How does a binder grip a surface where greasy helix side chains lie among exposed backbone groups and charges? It must cover the nonpolar parts while replacing the hydrogen bonds that the polar parts make with water. The target here is phosphoinositide-3-kinase regulatory subunit 4 from Fluviicola, possibly a single domain of it, and the binder is a nanobody. All structures are computed, and each effect comes from comparing predicted interfaces, not from measurement.

Target: MTTHIQTIYTEDKTPFADTVNSWLEGLGFHVLPFQENDELTEKIDAVVIFHDNHNFDKRTAELRDLFEIHQAPIHKIDLSGTMNVALSHLSLFFDRTKCKDVLFIGSEGIKDHPKMDFFKEKWNL

Starting nanobody: QVQLQESGGGLVQAGGSLRLSCAASGRTSSILVMGWFRQAPGKEREFVATVRLEVGIPVYADFVKGRFTLSRDNAKNMVYLQMNSLKPEDTAVYYCGALVSEDGLFLFGGKRYWGQGTQVTVSS

Co-folded model of the target and the binder:
């Protein structure tokens, strides 16, 4: 139930984006850079946040707060948890929200988290 | 189960062209995504081009820069990669990959299938 998704946005030139862009493009999604402005903020109709046990850097927390004010649906993926469960919950989130333009964010601290290798390895045998 | 067989690799001079083919067989109606990845010696496998079959619009890696075109023939369960203006840095084993939904509903938890790969070597 992800045929509604038209574009996934990630923050331009961040280590998180470098990690997930290849994974998302390998799943066949168009990925574009997010640059904060009123038009794009209004266009984003769902947010997915990757974190490790609720540790958010300042920029990630600022974006979370921005989209909470905008009342966009926000789904959080906790890397301290079980990844198969997290991905099942993500699929349910997309099915429930029918979102088209989604922002994926995560702090710099998670780029090297061992669970991030899960996303780099989904296309390896 | 899904099986993928690549063909069309070979040795070509810089500036030349190759067309890779991938034939899918087995439970092909459950395929959600098809595409091409490549792996050069000592490097990790990297995305080249993919398409979500329900959408039909290919996505390309930045290094492609218009040189490669992904196309498909749904009637024959075939995907192709037309590679033009080849460079020595394109030298790699090229893999056809498919993402298959076992329950039809779950893109992010689907099972991945790979072909055995086809060697592309671009001489300078």
């Amino acid at each position: 139930m992800t045929t509604h998704i038209q574009t996934i946005y990630t923050e331009d030139k961040t280590p998180f984006a470098d990690t997930v862009n290849s994974w998302l493009e390998g799943l066949g999604f168009h990925v574009l850079p997010f640059q904060e402005n009123d038009e794009l903020t209004e266009k984003i109709d769902a947010v997915v946040i990757f974190h490790d046990n609720h540790n958010f850097d300042k920029r990630t927390a600022e974006l979370r707060d921005l989209f909470e004010i905008h009342q966009a649906p926000i789904h959080k993926i906790d890397l301290s948890g079980t990844m198969n469960v997290a991905l099942s919950h993500l699929s349910l989130f997309f099915d429930r929200t029918k979102c088209k333009d989604v922002l994926f964010i995560g702090s710099e601290g998670i780029k090297d988290h061992p669970k991030m290798d899960f996303f780099k390895e989904k296309w390896n045998l | 189960q899904v099986q993928l067989q690549e063909s069309g690799g070979g040795l070509v001079q810089a500036g030349g062209s190759l067309r890779l083919s991938c034939a899918a067989s087995g439970r092909t109606s459950s395929i959600l995504v098809m595409g091409w990845f490549r792996q050069a010696p000592g490097k990790e496998r990297e995305f080249v081009a993919t398409v979500r079959l329900e959408v039909g619009i290919p996505v390309y890696a930045d290094f492609v820069k218009g040189r490669f075109t992904l196309s498909r023939d749904n009637a024959k369960n075939m995907v192709y990669l037309q590679m033009n203006s080849l460079k020595p840095e394109d030298t790699a084993v090229y893999y056809c990959g498919a993402l298959v939904s076992e329950d039809g509903l779950f893109l992010f938890g689907g099972k991945r299938y790979w072909g055995q790969g086809t060697q592309v070597t671009v001489s300078s």

Numbering runs sequentially along each chain, not by an antibody scheme. Each trial mutates the working design, the best nanobody so far.

Trial 1. Does R52K with L99D weaken binding?

Result: Yes, it is predicted to. In CDR2, R52 hydrogen-bonds to the backbone of the target's T2, I5 and G28. Lysine keeps the packing on target G28 and F29 but loses those bonds. In CDR3, D99 puts a charge near the target's nonpolar L27, and the pose shifts. Either mutation could be responsible.

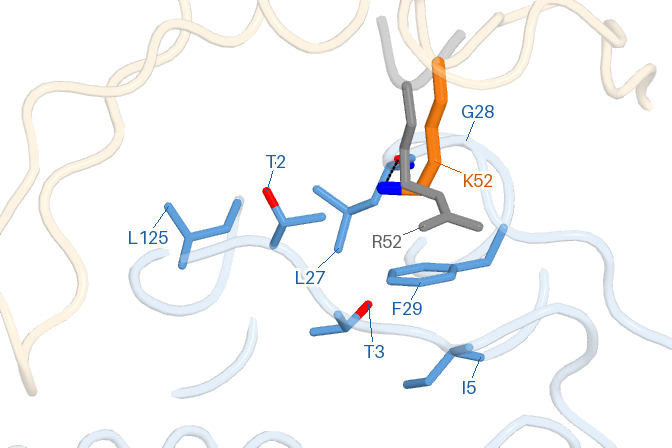
R52K near target T2, I5 and G28, with the old side chain gray, the new one orange and target residues blue. Throughout, dashed lines are the polar contacts of just the one model drawn; a bond that most other predictions lack is treated as absent in the text.

Trial 2. What happens to binding with I31T and F106H?

Result: Predicted binding is roughly unchanged. CDR1 position 31 has no steady contact either way, and in CDR3 the histidine ring rests on the target's S91 as phenylalanine does. The starting design stays.

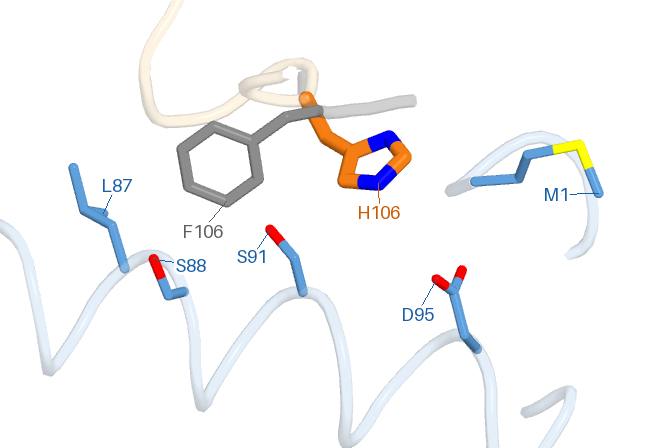
F106H with target S88, S91 and D95.

Trial 3. Is the P58I, F108V variant predicted to strengthen or weaken binding?

Result: To weaken it greatly, leaving no reliable pose. P58 in CDR2 only grazes the target's H30, but F108 in CDR3 fills a hydrophobic pocket of target W23, L27, F29, L87, L90 and F94. Valine is probably too small, though losing proline's rigidity may also matter.

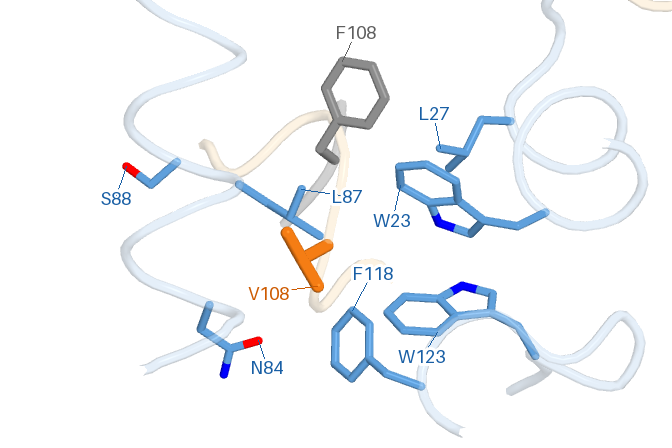
F108V with target W23, L27, L87 and W123.

Trial 4. Does R52K with L105M weaken binding?

Result: Yes, severely in the prediction, and no placement is convincing. L105 in CDR3 has no steady contact to lose. Suspicion falls on lysine, which cannot spread hydrogen bonds as arginine's flat guanidinium does, but it is not tested alone.

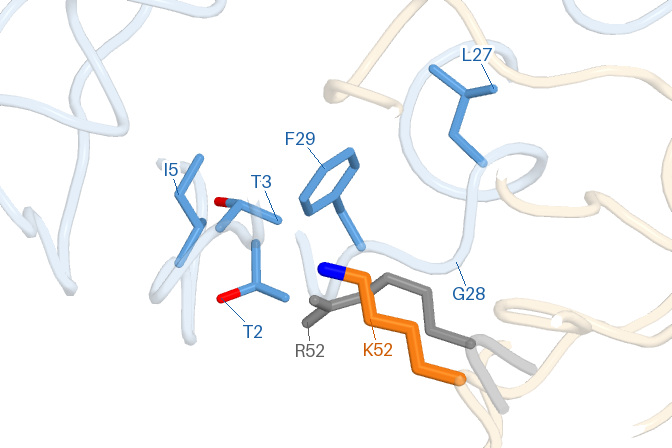
R52K with target T2, I5, G28 and F29.

Trial 5. What happens if we pair F106H with G109L?

Result: Predicted binding improves, and this becomes the working design. H106 still rests on the target's S91. In CDR3, G109 only brushes target K122, whereas leucine reaches the helix at target N84, L87 and S88. Since F106H looks neutral in trial 2, this added packing is the likelier cause.

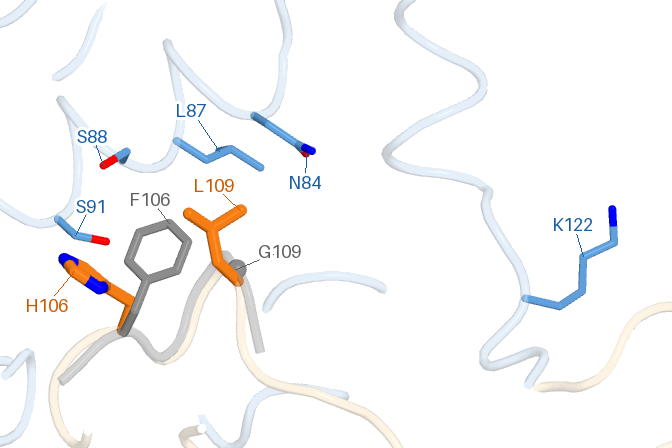
F106H and G109L with target N84, L87, S88 and S91.

Trial 6. Should R52F with G104L strengthen or weaken binding?

Result: It is predicted to weaken it sharply, with no dependable pose. Phenylalanine cannot donate R52's hydrogen bonds to the target backbone. The binder's G104 makes no steady contact, but leucine there could restrict CDR3.

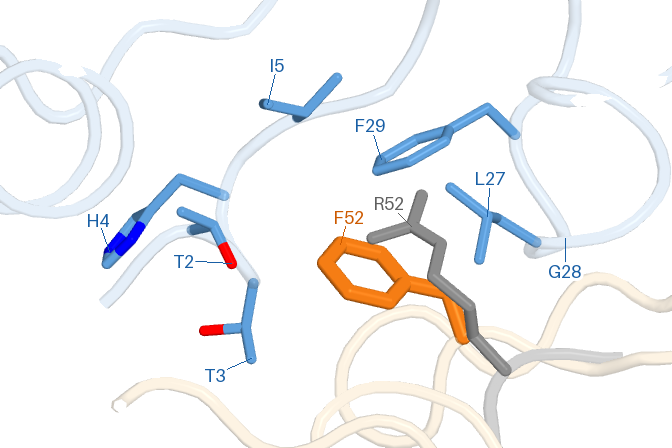
R52F with target T2, I5, G28 and F29.

Trial 7. Does V59R weaken binding?

Result: Yes, predicted binding falls steeply and the pose becomes uncertain. V59 in CDR2 lies against the target's E25, G28, F29 and H30. A compact nonpolar group seems to suit this spot better than a long charged one, despite the nearby glutamate.

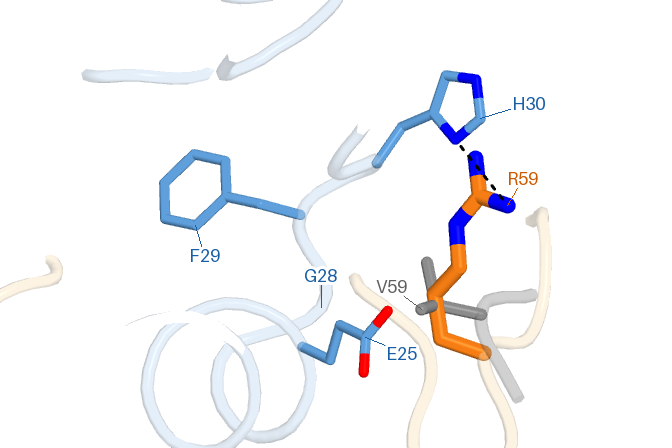
V59R with target E25, G28, F29 and H30.

Trial 8. What do L105K and F108V do to binding?

Result: Modelled binding gets weaker. K105 just brushes the target's T2 and T3. V108 keeps target F94 and meets L87, S91 and W123, but loses W23, L27, F29 and L90, while the binder's L109 loses its hold on target L87 and S88. Again, valine appears to underfill the pocket.

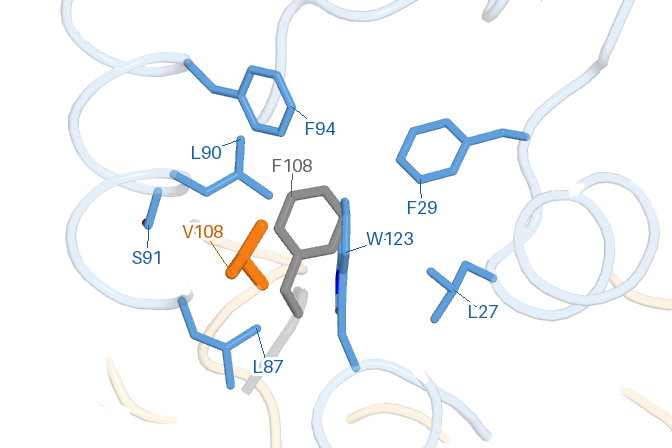
F108V with target L27, F29, L90 and F94.

Trial 9. Is the L105I, L107I variant predicted to bind more or less strongly?

Result: More strongly, so both mutations are carried forward. Position 105, previously without a steady contact, now touches the target's M1. Its CDR3 neighbor at 107 trades target T2 for L27 and keeps F29. The binder's H106 also gains a hydrogen bond to target D95. Branching near the backbone may settle the loop, though neither isoleucine can be credited separately.

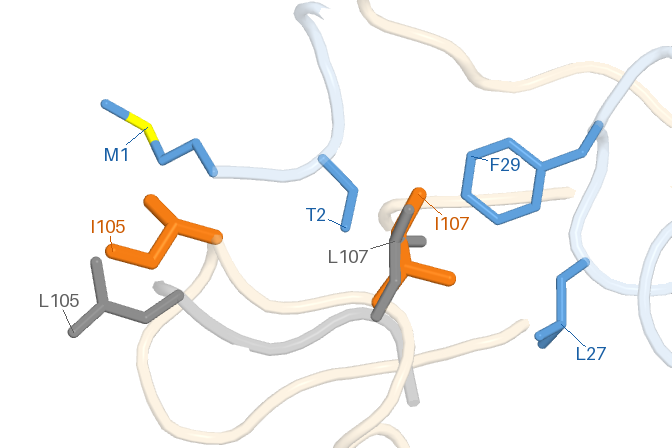
L105I and L107I with target M1, T2, L27 and F29.

Trial 10. Does I107R with G110R weaken binding?

Result: Yes, the predicted loss is large, and the pose moves. R107 leaves the target's L27 and F29 and only grazes L92. Position 110, which as glycine skims target K122, now meets N124. Putting a charge in place of hydrophobic packing is plausibly costly, as is losing a loop glycine.

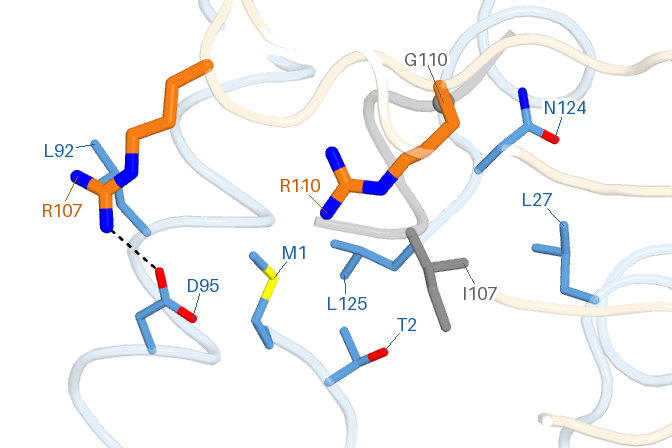
I107R and G110R with target L27, L92 and N124.

Trial 11. What happens with E54W and L109F?

Result: Predicted binding gets much weaker. W54 in CDR2 touches the target's T3 just as glutamate does. F109 meets target N84 instead of L87 and S88, and the binder's H106 loses its bond to target D95. The rings may fit poorly, but their effects cannot be separated.

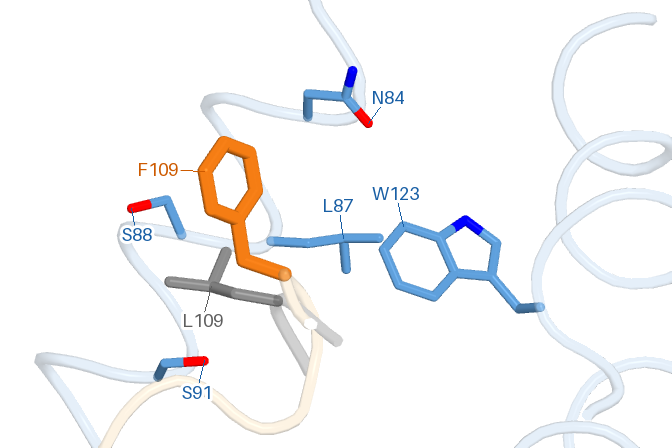
L109F with target N84, L87 and S88.

Trial 12. Is R112Y expected to strengthen or weaken binding?

Result: To strengthen it, and it joins the working design. R112 in CDR3 bonds to the backbone of the target's K122 but sits near that lysine's like charge. Tyrosine removes the likely repulsion, packs against target G26, N124 and L125, and hydrogen-bonds to the G26 backbone. Its own backbone bonds to target W123 and N124, and the binder's framework E44 gains a salt bridge to target K120.

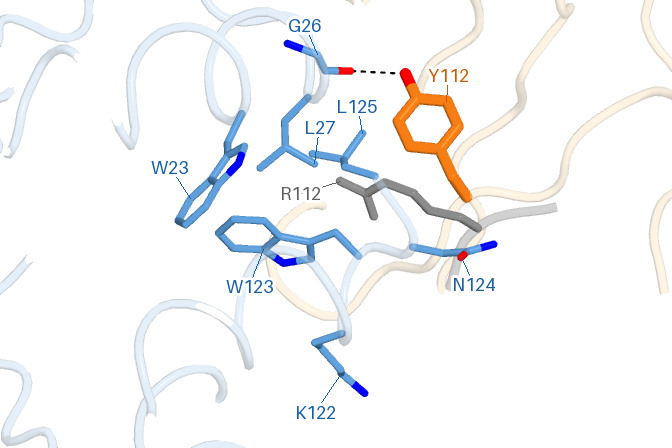
R112Y with target G26, K122, W123, N124 and L125.

Trial 13. Does G110T weaken binding?

Result: Yes, greatly, according to the prediction. Both residues make only glancing contact near the target's K122, so direct contacts explain little. Elsewhere, the binder's E44 loses its salt bridge and R52 its bond to target T2. CDR3 may need glycine's backbone freedom here, which would also fit trial 10.

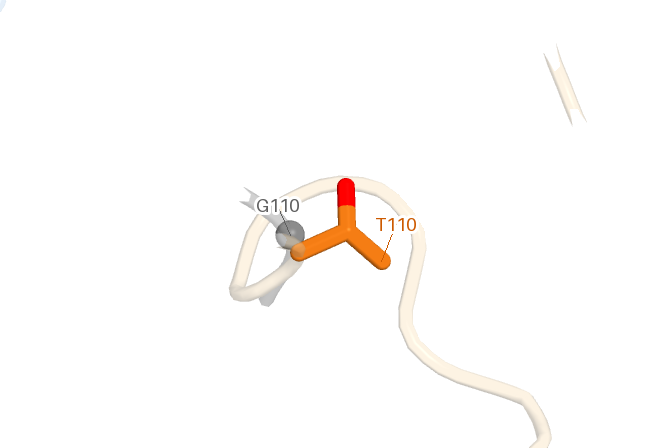
G110T, with no target residue close enough to be drawn.

Trial 14. What happens if we go with H106Y?

Result: Predicted binding weakens. Both rings pack on the target's S91 and D95 and hydrogen-bond to D95. The binder's F108 loses touch with target F104 while L109 regains target S88, so the contacts offer no clear explanation.

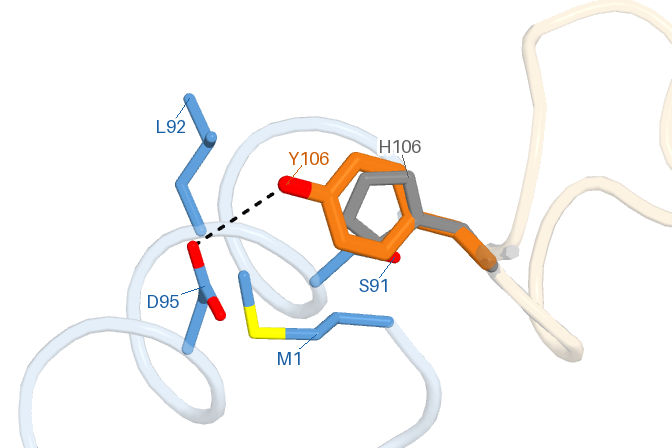
H106Y with target S91, L92 and D95.

Trial 15. Is the V59M, Y112M variant predicted to strengthen or weaken binding?

Result: To weaken it substantially. M59 keeps the target's F29 and H30 but loses E25. M112 touches only target W123, and tyrosine's hydrogen bonds all vanish. Nonpolar bulk alone probably cannot replace that ring and hydroxyl, though V59M may share the blame.

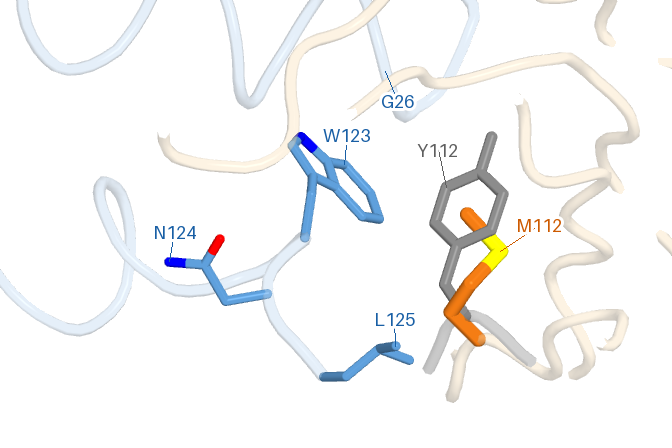
Y112M with target G26, W123, N124 and L125.

Trial 16. Does R52Q with V59R weaken binding?

Result: Yes, predicted binding drops. Q52 bonds to the backbone of the target's L27 and G28 but no longer to T2 or I5. R59 keeps target F29 and H30 and loses E25. The drop is smaller than for V59R in trial 7, so that mutation's cost seems to depend on its surroundings.

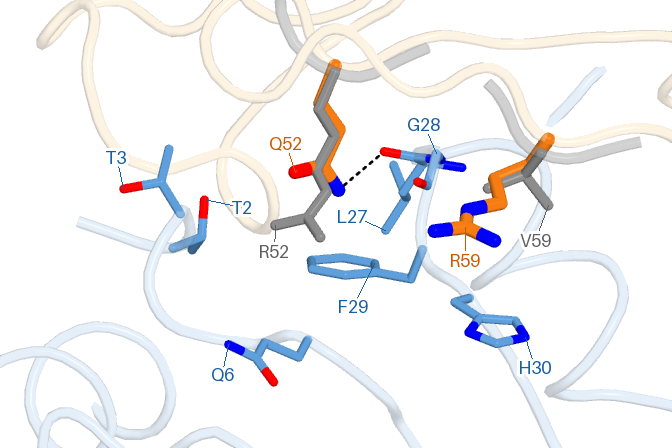
R52Q and V59R with target T2, L27, G28, F29 and H30.

Trial 17. What do T50S and V59S do to binding?

Result: Modelled binding becomes far weaker. In CDR2, S50 keeps threonine's hydrogen bond to the backbone of the target's E25 but stops packing on G26. S59 swaps valine's packing for bonds to the backbone of target F29 and H30, and the binder's E44 loses its salt bridge. The new bonds apparently do not repay these losses.

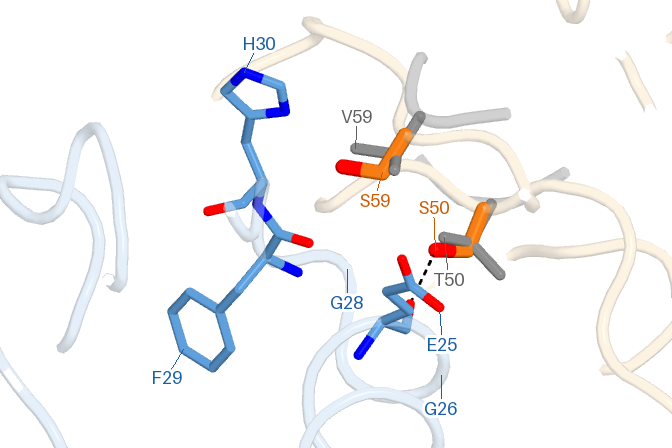
T50S and V59S with target E25, G26, F29 and H30.

The best design is that of trial 12, carrying L105I, F106H, L107I, G109L and R112Y. Its interface is modelled with confidence, and it is predicted to bind far better than the start.

Final nanobody: QVQLQESGGGLVQAGGSLRLSCAASGRTSSILVMGWFRQAPGKEREFVATVRLEVGIPVYADFVKGRFTLSRDNAKNMVYLQMNSLKPEDTAVYYCGALVSEDGIHIFLGKYYWGQGTQVTVSS

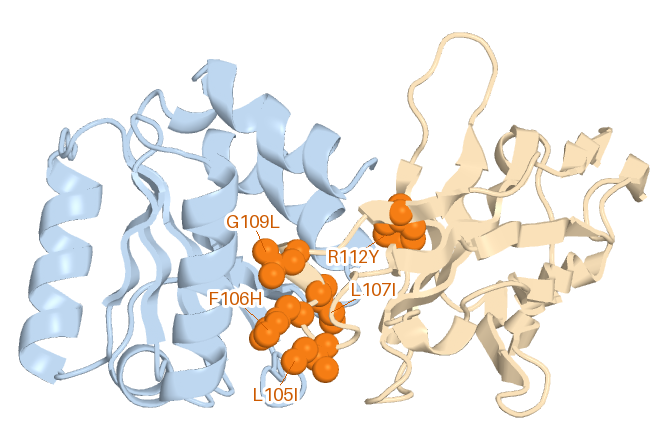
The final complex, with the target pale blue, the binder pale orange and the side chains that differ from the start as orange spheres.

What does this target want? The predictions favor a hydrophobic CDR3 core: F108 in the pocket around target L27, F29, L90 and F94, I107 against target L27 and F29, and L109 on target L87. Around it they favor side chains that bond to exposed backbone: R52 to target T2, I5 and G28, T50 to target E25, and Y112 to target G26, with its ring against the target's C-terminal residues. They also favor compact V59 on target F29 and H30, histidine over tyrosine at 106 beside target D95, and glycine at 110.

The clearest mutations to avoid, each predicted to be harmful on its own, are V59R, G110T, H106Y and a return to arginine at 112. With less certainty, because these appear only in pairs, the predictions disfavor replacing R52, shrinking F108, placing a charge at 107 or enlarging L109.